The target was a Cro/Cl family transcriptional regulator from Pseudomonas, or possibly one domain of it.

Its sequence was: MSNRGAHGIGTSVSLAEFAERRQIAAADQLGITQQALNTALKLKRQIQVLEMPDGSVTAIETKVFPAPNRRARQ

The binder was an antibody Fv, starting from: VH: EVQLVESGGGLVQPGGSLRLSCAASGFTSSSRPRHWVRQAPGKGLEWVASIYTKSGNTYYADSVKGRFTISADTSKNTAYLQMNSLRAEDTAVYYCARGPGVSPWSQDTSLDYWGQGTLVTVSS VL: DIQMTQSPSSLSASVGDRVTITCRASQDIYNYLAWYQQKPGKAPKLLIYSAKYLESGVPSRFSGSRSGTDFTLTISSLQPEDFATYYCQQHNRYTPRITFGQGTKVEIK

Modelled complex:
């Protein structure tokens, strides 16, 4: 019930949009180094940043599931 | 390059109406909020209204609540301020601004891009 | 509403001076504060966001800091282009309302 308010669980933005011209602050908010942030952006990792109603941020990465299995391709 | 351009200002009599527009260009994604901030001649900055397009939330200063309506057309990357029942104290330059935070609770609630302003004069 | 008390309302300074401008919030706003510079006839320009981070393209002589509900903008060595009016801006995360300080005019001495 509380998760259905105007903010839902949180507000989602891509990592690239979140960090646009804000890389220092974005790294600080995510609790990672600027180098780690820059690497994630360069590799175009599929990361969504969730801005929570209490002002905190978290992130979710989407990856292929299941991973390709060489034997299963047979 | 990011640009915000206001339009729709002019001279209007008390009790009249105006609709301001804020067109944005140069943005790759338009989930960012729009804000209206006004400045009366020789005075400081006064926030007027905000729209957070991702959540749909709108917020107003008490001085304009019930008289002004902020809206957005995300397909045109444009925000609007409908101003009704105008009063002499509404005379100001009206700036459109954008913030980087996509939600009302974002830690970065600054206004990083501003338009040139459009003058609204409310006079008999 | 959260009130922002900005001080001083004006000051005179010489090129090279260290200038300090203060905003005090009437209640805790954490780091939800920004600083702007405005020159006559122009729109405000963002200098500092989230109390302490320098906006891109802003000279490093500008800095921001927070101590509780007291926020400070510092210009370490005033330059001729820094004569302007400065505003702080807060955001109330509980009632998403924005308030500006009344401004500080920095004038040449």
């Amino acid at each position: 019930m509380s998760n259905r308010g105007a903010h839902g669980i949180g507000t989602s933005v891509s990592l690239a949009e979140f960090a646009e011209r804000r890389q220092i602050a974005a790294a600080d908010q995510l609790g990672i180094t600027q180098q780690a942030l820059n690497t994630a952006l360069k590799l175009k990792r599929q990361i969504q940043v969730l801005e929570m109603p209490d002002g905190s941020v978290t992130a979710i990465e989407t990856k292929v599931f299941p991973a390709p299995n060489r034997r299963a391709r047979q | 390059e990011v640009q915000l351009v206001e339009s729709g200002g002019g001279l209007v009599q008390p009790g009249g109406s105006l609709r301001l527009s804020c067109a944005a260009s140069g943005f790759t994604s338009s989930s960012r909020p729009r804000h209206w901030v006004r400045q009366a001649p020789g005075k400081g900055l006064e926030w007027v209204a905000s729209i957070y397009t991702k959540s749909g939330n709108t917020y107003y200063a008490d001085s304009v609540k019930g008289r002004f309506t902020i809206s957005a057309d995300t397909s045109k990357n444009t925000a609007y301020l409908q101003m009704n029942s105008l009063r002499a104290e509404d005379t100001a330059v009206y700036y459109c601004a954008r913030g980087p935070g996509v939600s009302p609770w974002s830690q970065d609630t600054s206004l990083d891009y501003w338009g040139q302003g459009t003058l609204v004069t409310v006079s008999s | 509403d959260i009130q922002m008390t900005q001080s001083p309302s004006s000051l005179s300074a010489s090129v090279g001076d260290r200038v300090t401008i203060t905003c005090r919030a009437s209640q805790d706003i954490y780091n939800y504060l920004a600083w702007y510079q405005q020159k006559p006839g122009k729109a405000p320009k963002l200098l500092i966001y989230s109390a302490k981070y320098l906006e891109s393209g802003v000279p490093s002589r500008f800095s921001g800091s927070r101590s509780g509900t007291d926020f400070t903008l510092t210009i370490s060595s005033l330059q001729p282009e820094d004569f302007a009016t400065y505003y702080c801006q807060q955001h109330n995360r509980y009632t998403p309302r924005i308030t500006f300080g009344q401004g500080t005019k920095v004038e040449i001495k």

Numbering ran sequentially along each chain. The target's site included a helix carrying E17, a loop with R21 and R22, a helix with A25, D28 and Q29, and strands bearing T11, V13 and E51. All structures and effects on binding were computed, and none was measured.

The first mutant combined heavy-chain S31N+S103Y with light-chain Y32H+Y49D, and predicted affinity fell sharply. Heavy-chain S31 had hydrogen-bonded to target E17, heavy-chain S103 had touched target T11, and light-chain Y49 had rested against target R22. The mutant had no reliable pose, and no single mutation could be blamed.

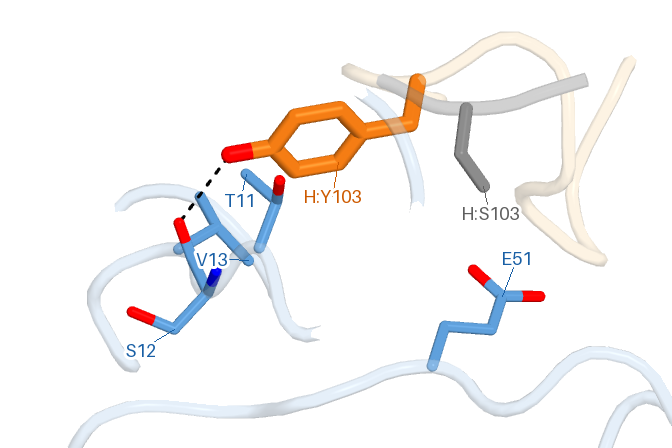
Heavy-chain S103Y is shown near target T11, V13 and E51, with the old side chain gray, the new one orange and target residues blue. Only one of the repeated predictions is pictured each time, with dashes for its possible hydrogen bonds; only those that persist from model to model count as bonds in the text.

With heavy-chain S106R alone, the modelled interface deteriorated badly. The serine had hydrogen-bonded to target E51. Arginine could in principle pair with that glutamate, but no convincing complex emerged, perhaps because the longer side chain lacked room here.

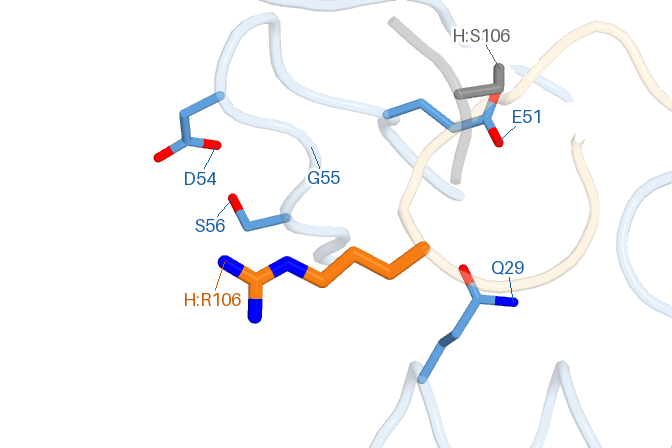
Heavy-chain S106R is overlaid on the parent's pose near target Q29 and E51.

Heavy-chain R32S+S106N+D112T with light-chain Y32F was far less likely to bind, by the model. Heavy-chain R32 had formed salt bridges with target E17 and E20, and heavy-chain D112 with target R21 and R22. Neutralizing both may explain why the placement became uncertain.

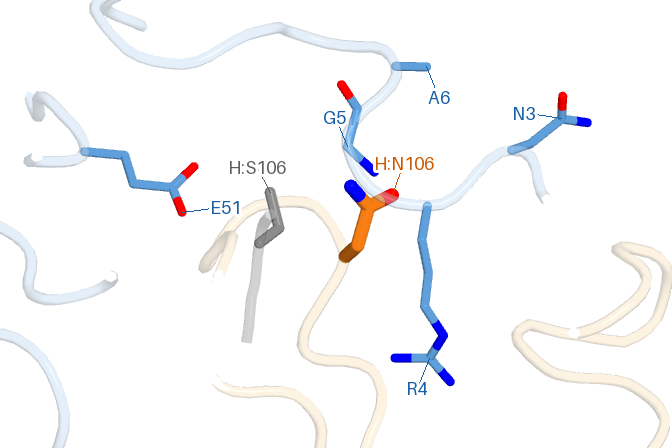
Heavy-chain S106N is shown with target N3, R4 and E51.

Heavy-chain K54Y+Q107P was expected to reduce affinity greatly. The lysine had hydrogen-bonded to the backbone of target S12, and the glutamine to that of target G55. Proline cannot donate hydrogen bonds and constrains a loop, which plausibly contributed to the loss of a dependable pose.

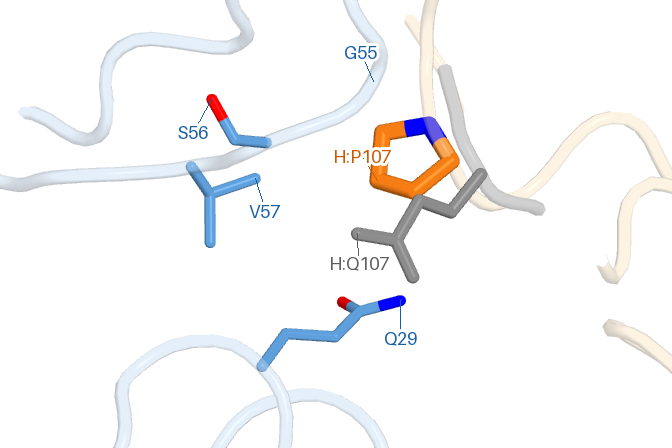
Heavy-chain Q107P is shown beside target Q29 and G55.

With light-chain Y49F, the modelled interaction got stronger. This framework tyrosine had lain against target R22, and phenylalanine kept that contact while adding target A25. Without the hydroxyl, the ring probably suited the alanine's nonpolar surface better. This mutant became the parent sequence.

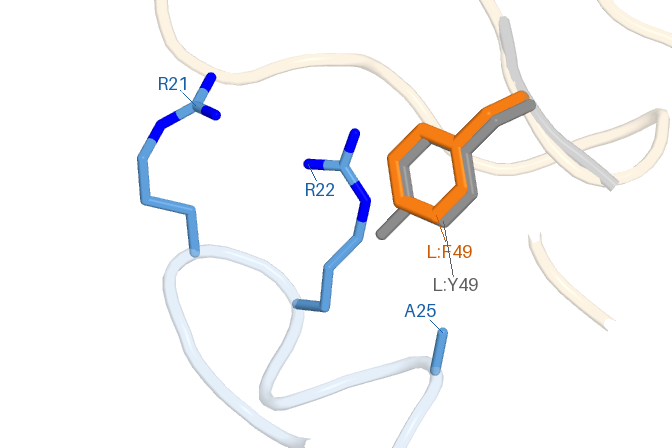
Light-chain Y49F is shown with target R21, R22 and A25.

Heavy-chain S106R was then tried on the new parent, and predicted affinity again dropped steeply. The serine's hydrogen bond to target E51 was given up, and no trustworthy arrangement took its place.

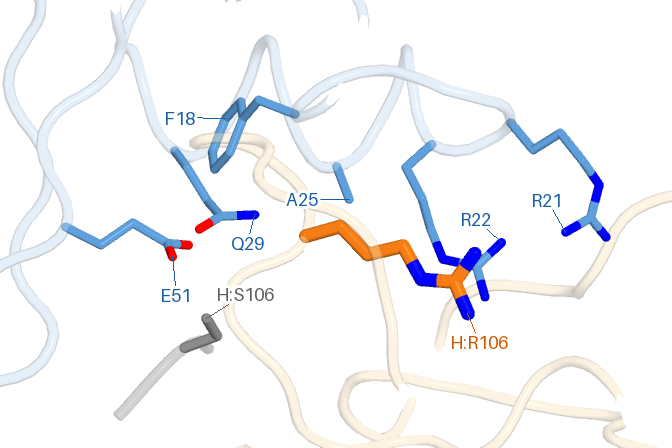
Heavy-chain S106R is overlaid on the parent's pose near target F18, R22 and E51.

Heavy-chain N57Y left predicted affinity essentially unchanged. The CDR-H2 asparagine had no consistent partner, whereas tyrosine reached target A6. That peripheral contact apparently added little, and the mutation was not kept.

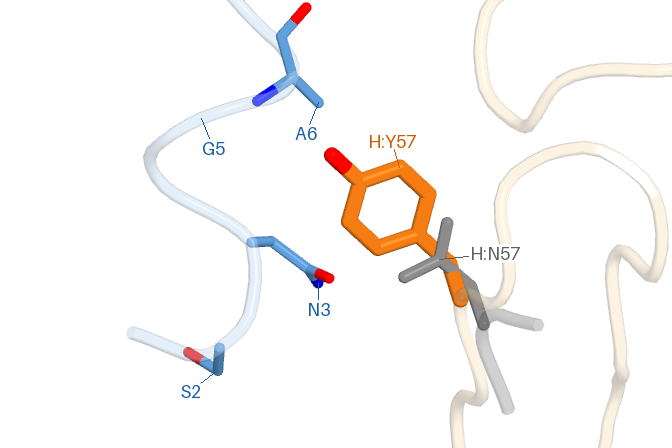
Heavy-chain N57Y is shown near target G5 and A6.

Under heavy-chain S31N+K54Y+V102G+W105F, the modelled interaction got much weaker. In CDR-H3, V102 had touched target V13, while W105 had covered target T11, E51, M52 and P53 and hydrogen-bonded to the E51 backbone. Shrinking both may have removed too much packing, though the other mutations could also have unsettled the complex.

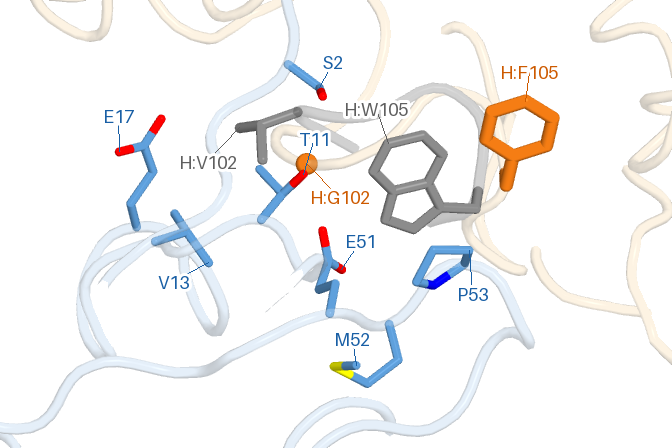
Heavy-chain W105F+V102G is overlaid on the parent's pose near target V13, E51 and P53.

Heavy-chain S31L with light-chain R93Y was expected to reduce affinity. The serine's hydrogen bond to target E17 and the arginine's to the backbone of target D54 both gave way to simple packing. Heavy-chain W105 also lost its hold on target E51 and M52, so the cost seemed to spread beyond the mutated positions.

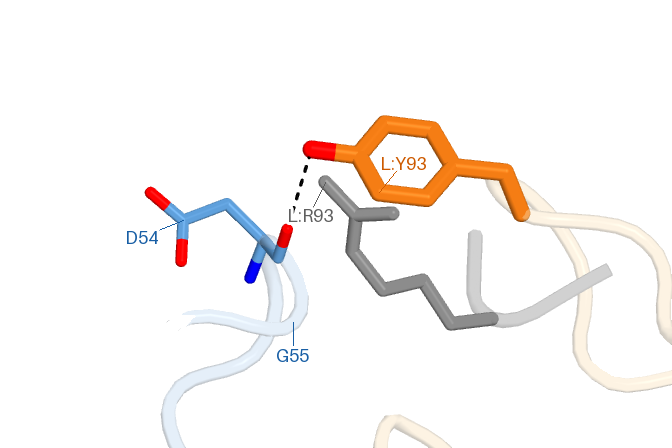
Light-chain R93Y is shown near target D54 and G55, with the old binder overlaid on the new pose.

Next came heavy-chain S29N+W105V, for which the modelled interface deteriorated severely. The serine had hydrogen-bonded to target E17, and valine could hardly span the tryptophan's patch around target M52. Either change might explain why the model could not settle on a pose.

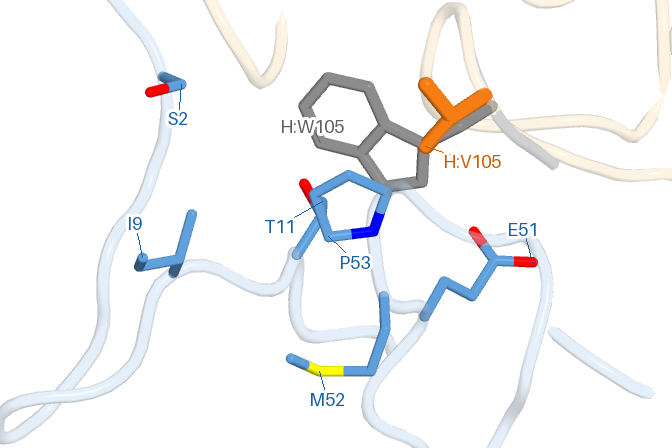
Heavy-chain W105V is overlaid on the parent's pose near target T11, M52 and P53.

Heavy-chain K54H+W105Q with light-chain F49E+E55Y was much less likely to bind, by the model. The tryptophan's packing was at stake again, along with the light-chain F49 ring on target R22 and A25 and the light-chain E55 salt bridges to target R21 and R22. No credible pose remained to separate these effects.

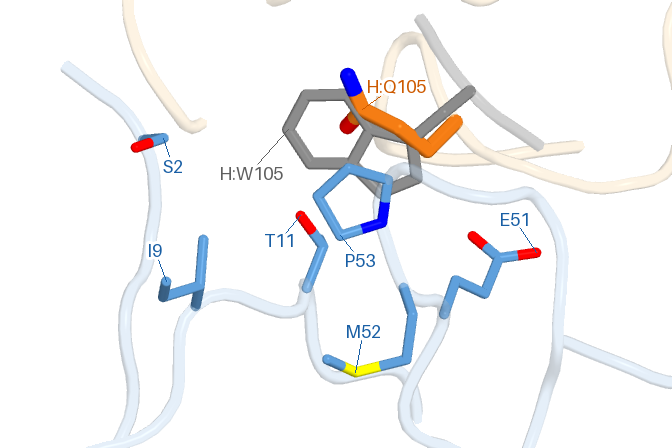
Heavy-chain W105Q is overlaid on the parent's pose near target T11, E51 and M52.

For heavy-chain S29R+S31H+S106T+D112N, predicted affinity plunged. The serines had hydrogen-bonded to target E17 and E51, and the aspartate had paired with target R21 and R22. The binder could no longer be placed reliably, possibly in part because asparagine lacks the aspartate's charge.

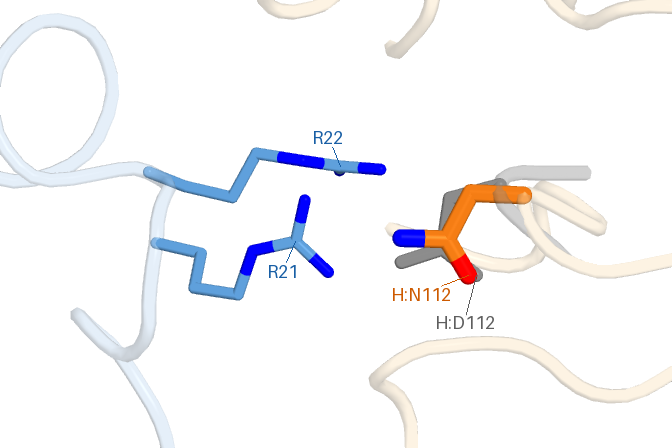
Heavy-chain D112N is shown beside target R21 and R22.

Heavy-chain P100Y+V102A+S106R with light-chain Y32F was expected to enhance affinity greatly, and the pose shifted. Where proline had only grazed target R22, tyrosine lay against it and hydrogen-bonded to the backbone of target E17, F18 and E20. Heavy-chain R106 packed against target V13 and E51 and formed salt bridges with E17 and E51. Heavy-chain A102 gave up the valine's contact with V13, and light-chain F32 settled against target G55.

Elsewhere, heavy-chain Q107 gained hydrogen bonds to target E51 and M52, while heavy-chain S31 lost its bond to target E17 and heavy-chain K54 its packing on target T11. The smaller alanine or the shifted pose may have made room for an arginine that had fared poorly alone, but no mutant isolated the cause. All these mutations entered the parent sequence.

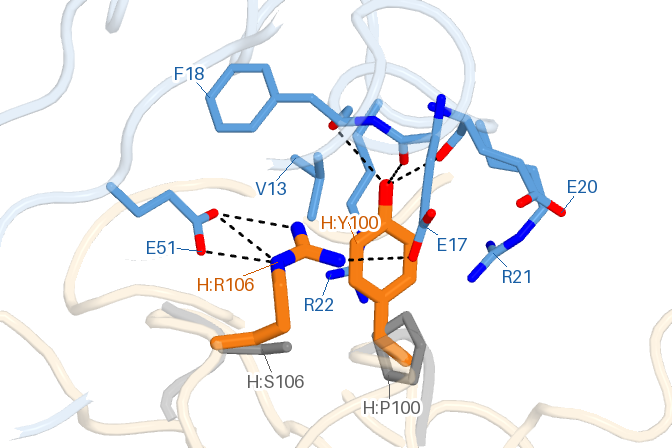
Heavy-chain S106R+P100Y is shown with target V13, E17, R22 and E51, the old binder overlaid on the new pose.

With heavy-chain R106H and light-chain Y30W+K52R+Y53D, the modelled interaction weakened drastically, leaving no clear pose. Histidine, shorter and mostly neutral, was unlikely to bridge target E17 and E51 as arginine had. Light-chain Y53 had packed along target A25, D28 and Q29 and hydrogen-bonded to D28, which an aspartate might instead repel.

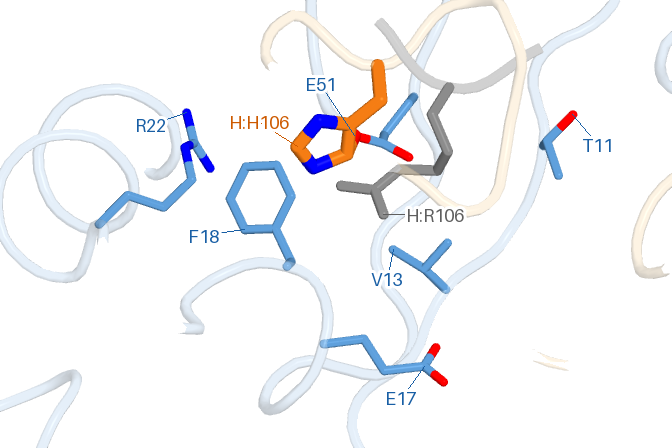
Heavy-chain R106H is shown near target V13, E17 and E51.

Light-chain F49I by itself lowered predicted affinity by a wide margin. Phenylalanine had covered target R22 and A25, whereas isoleucine yielded no well-defined complex. This suggested that the position needed a flat aromatic ring, and that hydrophobicity alone was not enough.

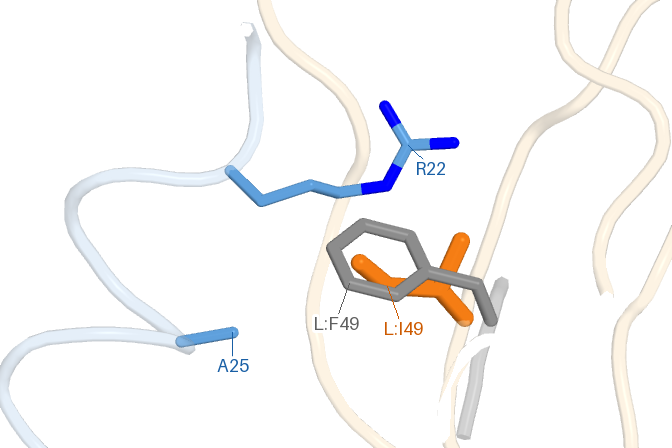
Light-chain F49I is shown beside target R22 and A25.

With heavy-chain W105Q and light-chain R93K, the modelled interface improved. Since the pose had shifted, the tryptophan had touched only target N3 and G5, which may have made it easier to replace than before. Glutamine packed against target T11 instead. Lysine traded the arginine's hydrogen bond to the backbone of target P53 for packing on that residue. These contacts did not clearly explain the gain, but both mutations were kept.

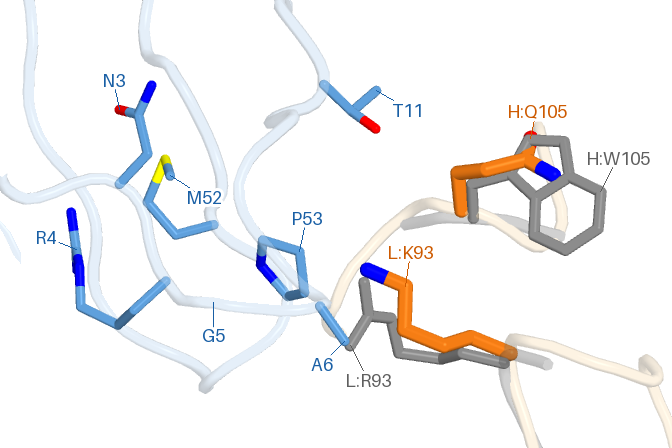
Heavy-chain W105Q and light-chain R93K are shown with target N3, G5, T11 and P53.

That mutant was the best overall, with a confidently modelled interface and far higher predicted affinity than the start. It carried heavy-chain P100Y+V102A+W105Q+S106R and light-chain Y32F+Y49F+R93K.

Its sequence was: VH: EVQLVESGGGLVQPGGSLRLSCAASGFTSSSRPRHWVRQAPGKGLEWVASIYTKSGNTYYADSVKGRFTISADTSKNTAYLQMNSLRAEDTAVYYCARGYGASPQRQDTSLDYWGQGTLVTVSS VL: DIQMTQSPSSLSASVGDRVTITCRASQDIYNFLAWYQQKPGKAPKLLIFSAKYLESGVPSRFSGSRSGTDFTLTISSLQPEDFATYYCQQHNKYTPRITFGQGTKVEIK

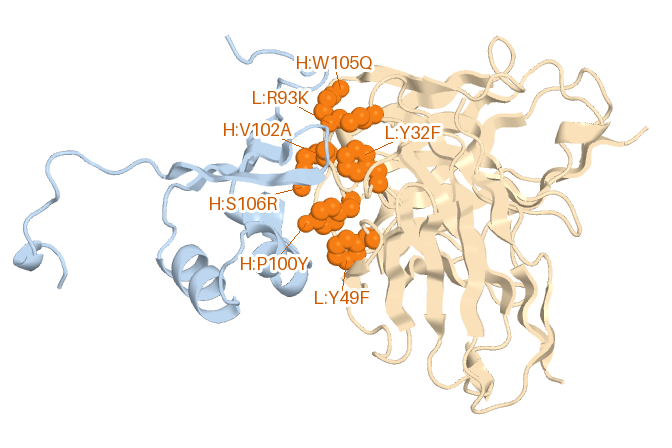
The final complex is shown with the target pale blue, the binder pale orange and side chains differing from the start as orange spheres.

Taken together, the predictions favored complementary charges: acidic heavy-chain D108, heavy-chain D112 and light-chain E55 facing target R21 and R22, and basic heavy-chain R32 and R106 facing target E20, E17 and E51. They favored aromatic rings at light-chain positions 49 and 53, along the target surface from R22 to Q29, and hydrogen bonds to the target backbone from heavy-chain Y100 and Q107.

Arginine at heavy-chain 106 was favored only alongside Y100, A102 and light-chain F32, and the tryptophan at heavy-chain 105 was replaced profitably only after the pose shifted. The predictions argued against arginine at 106 on its own, against losing the ring at light-chain 49 and, on the evidence of combined mutations only, against neutralizing the charges that met the target's arginines and glutamates.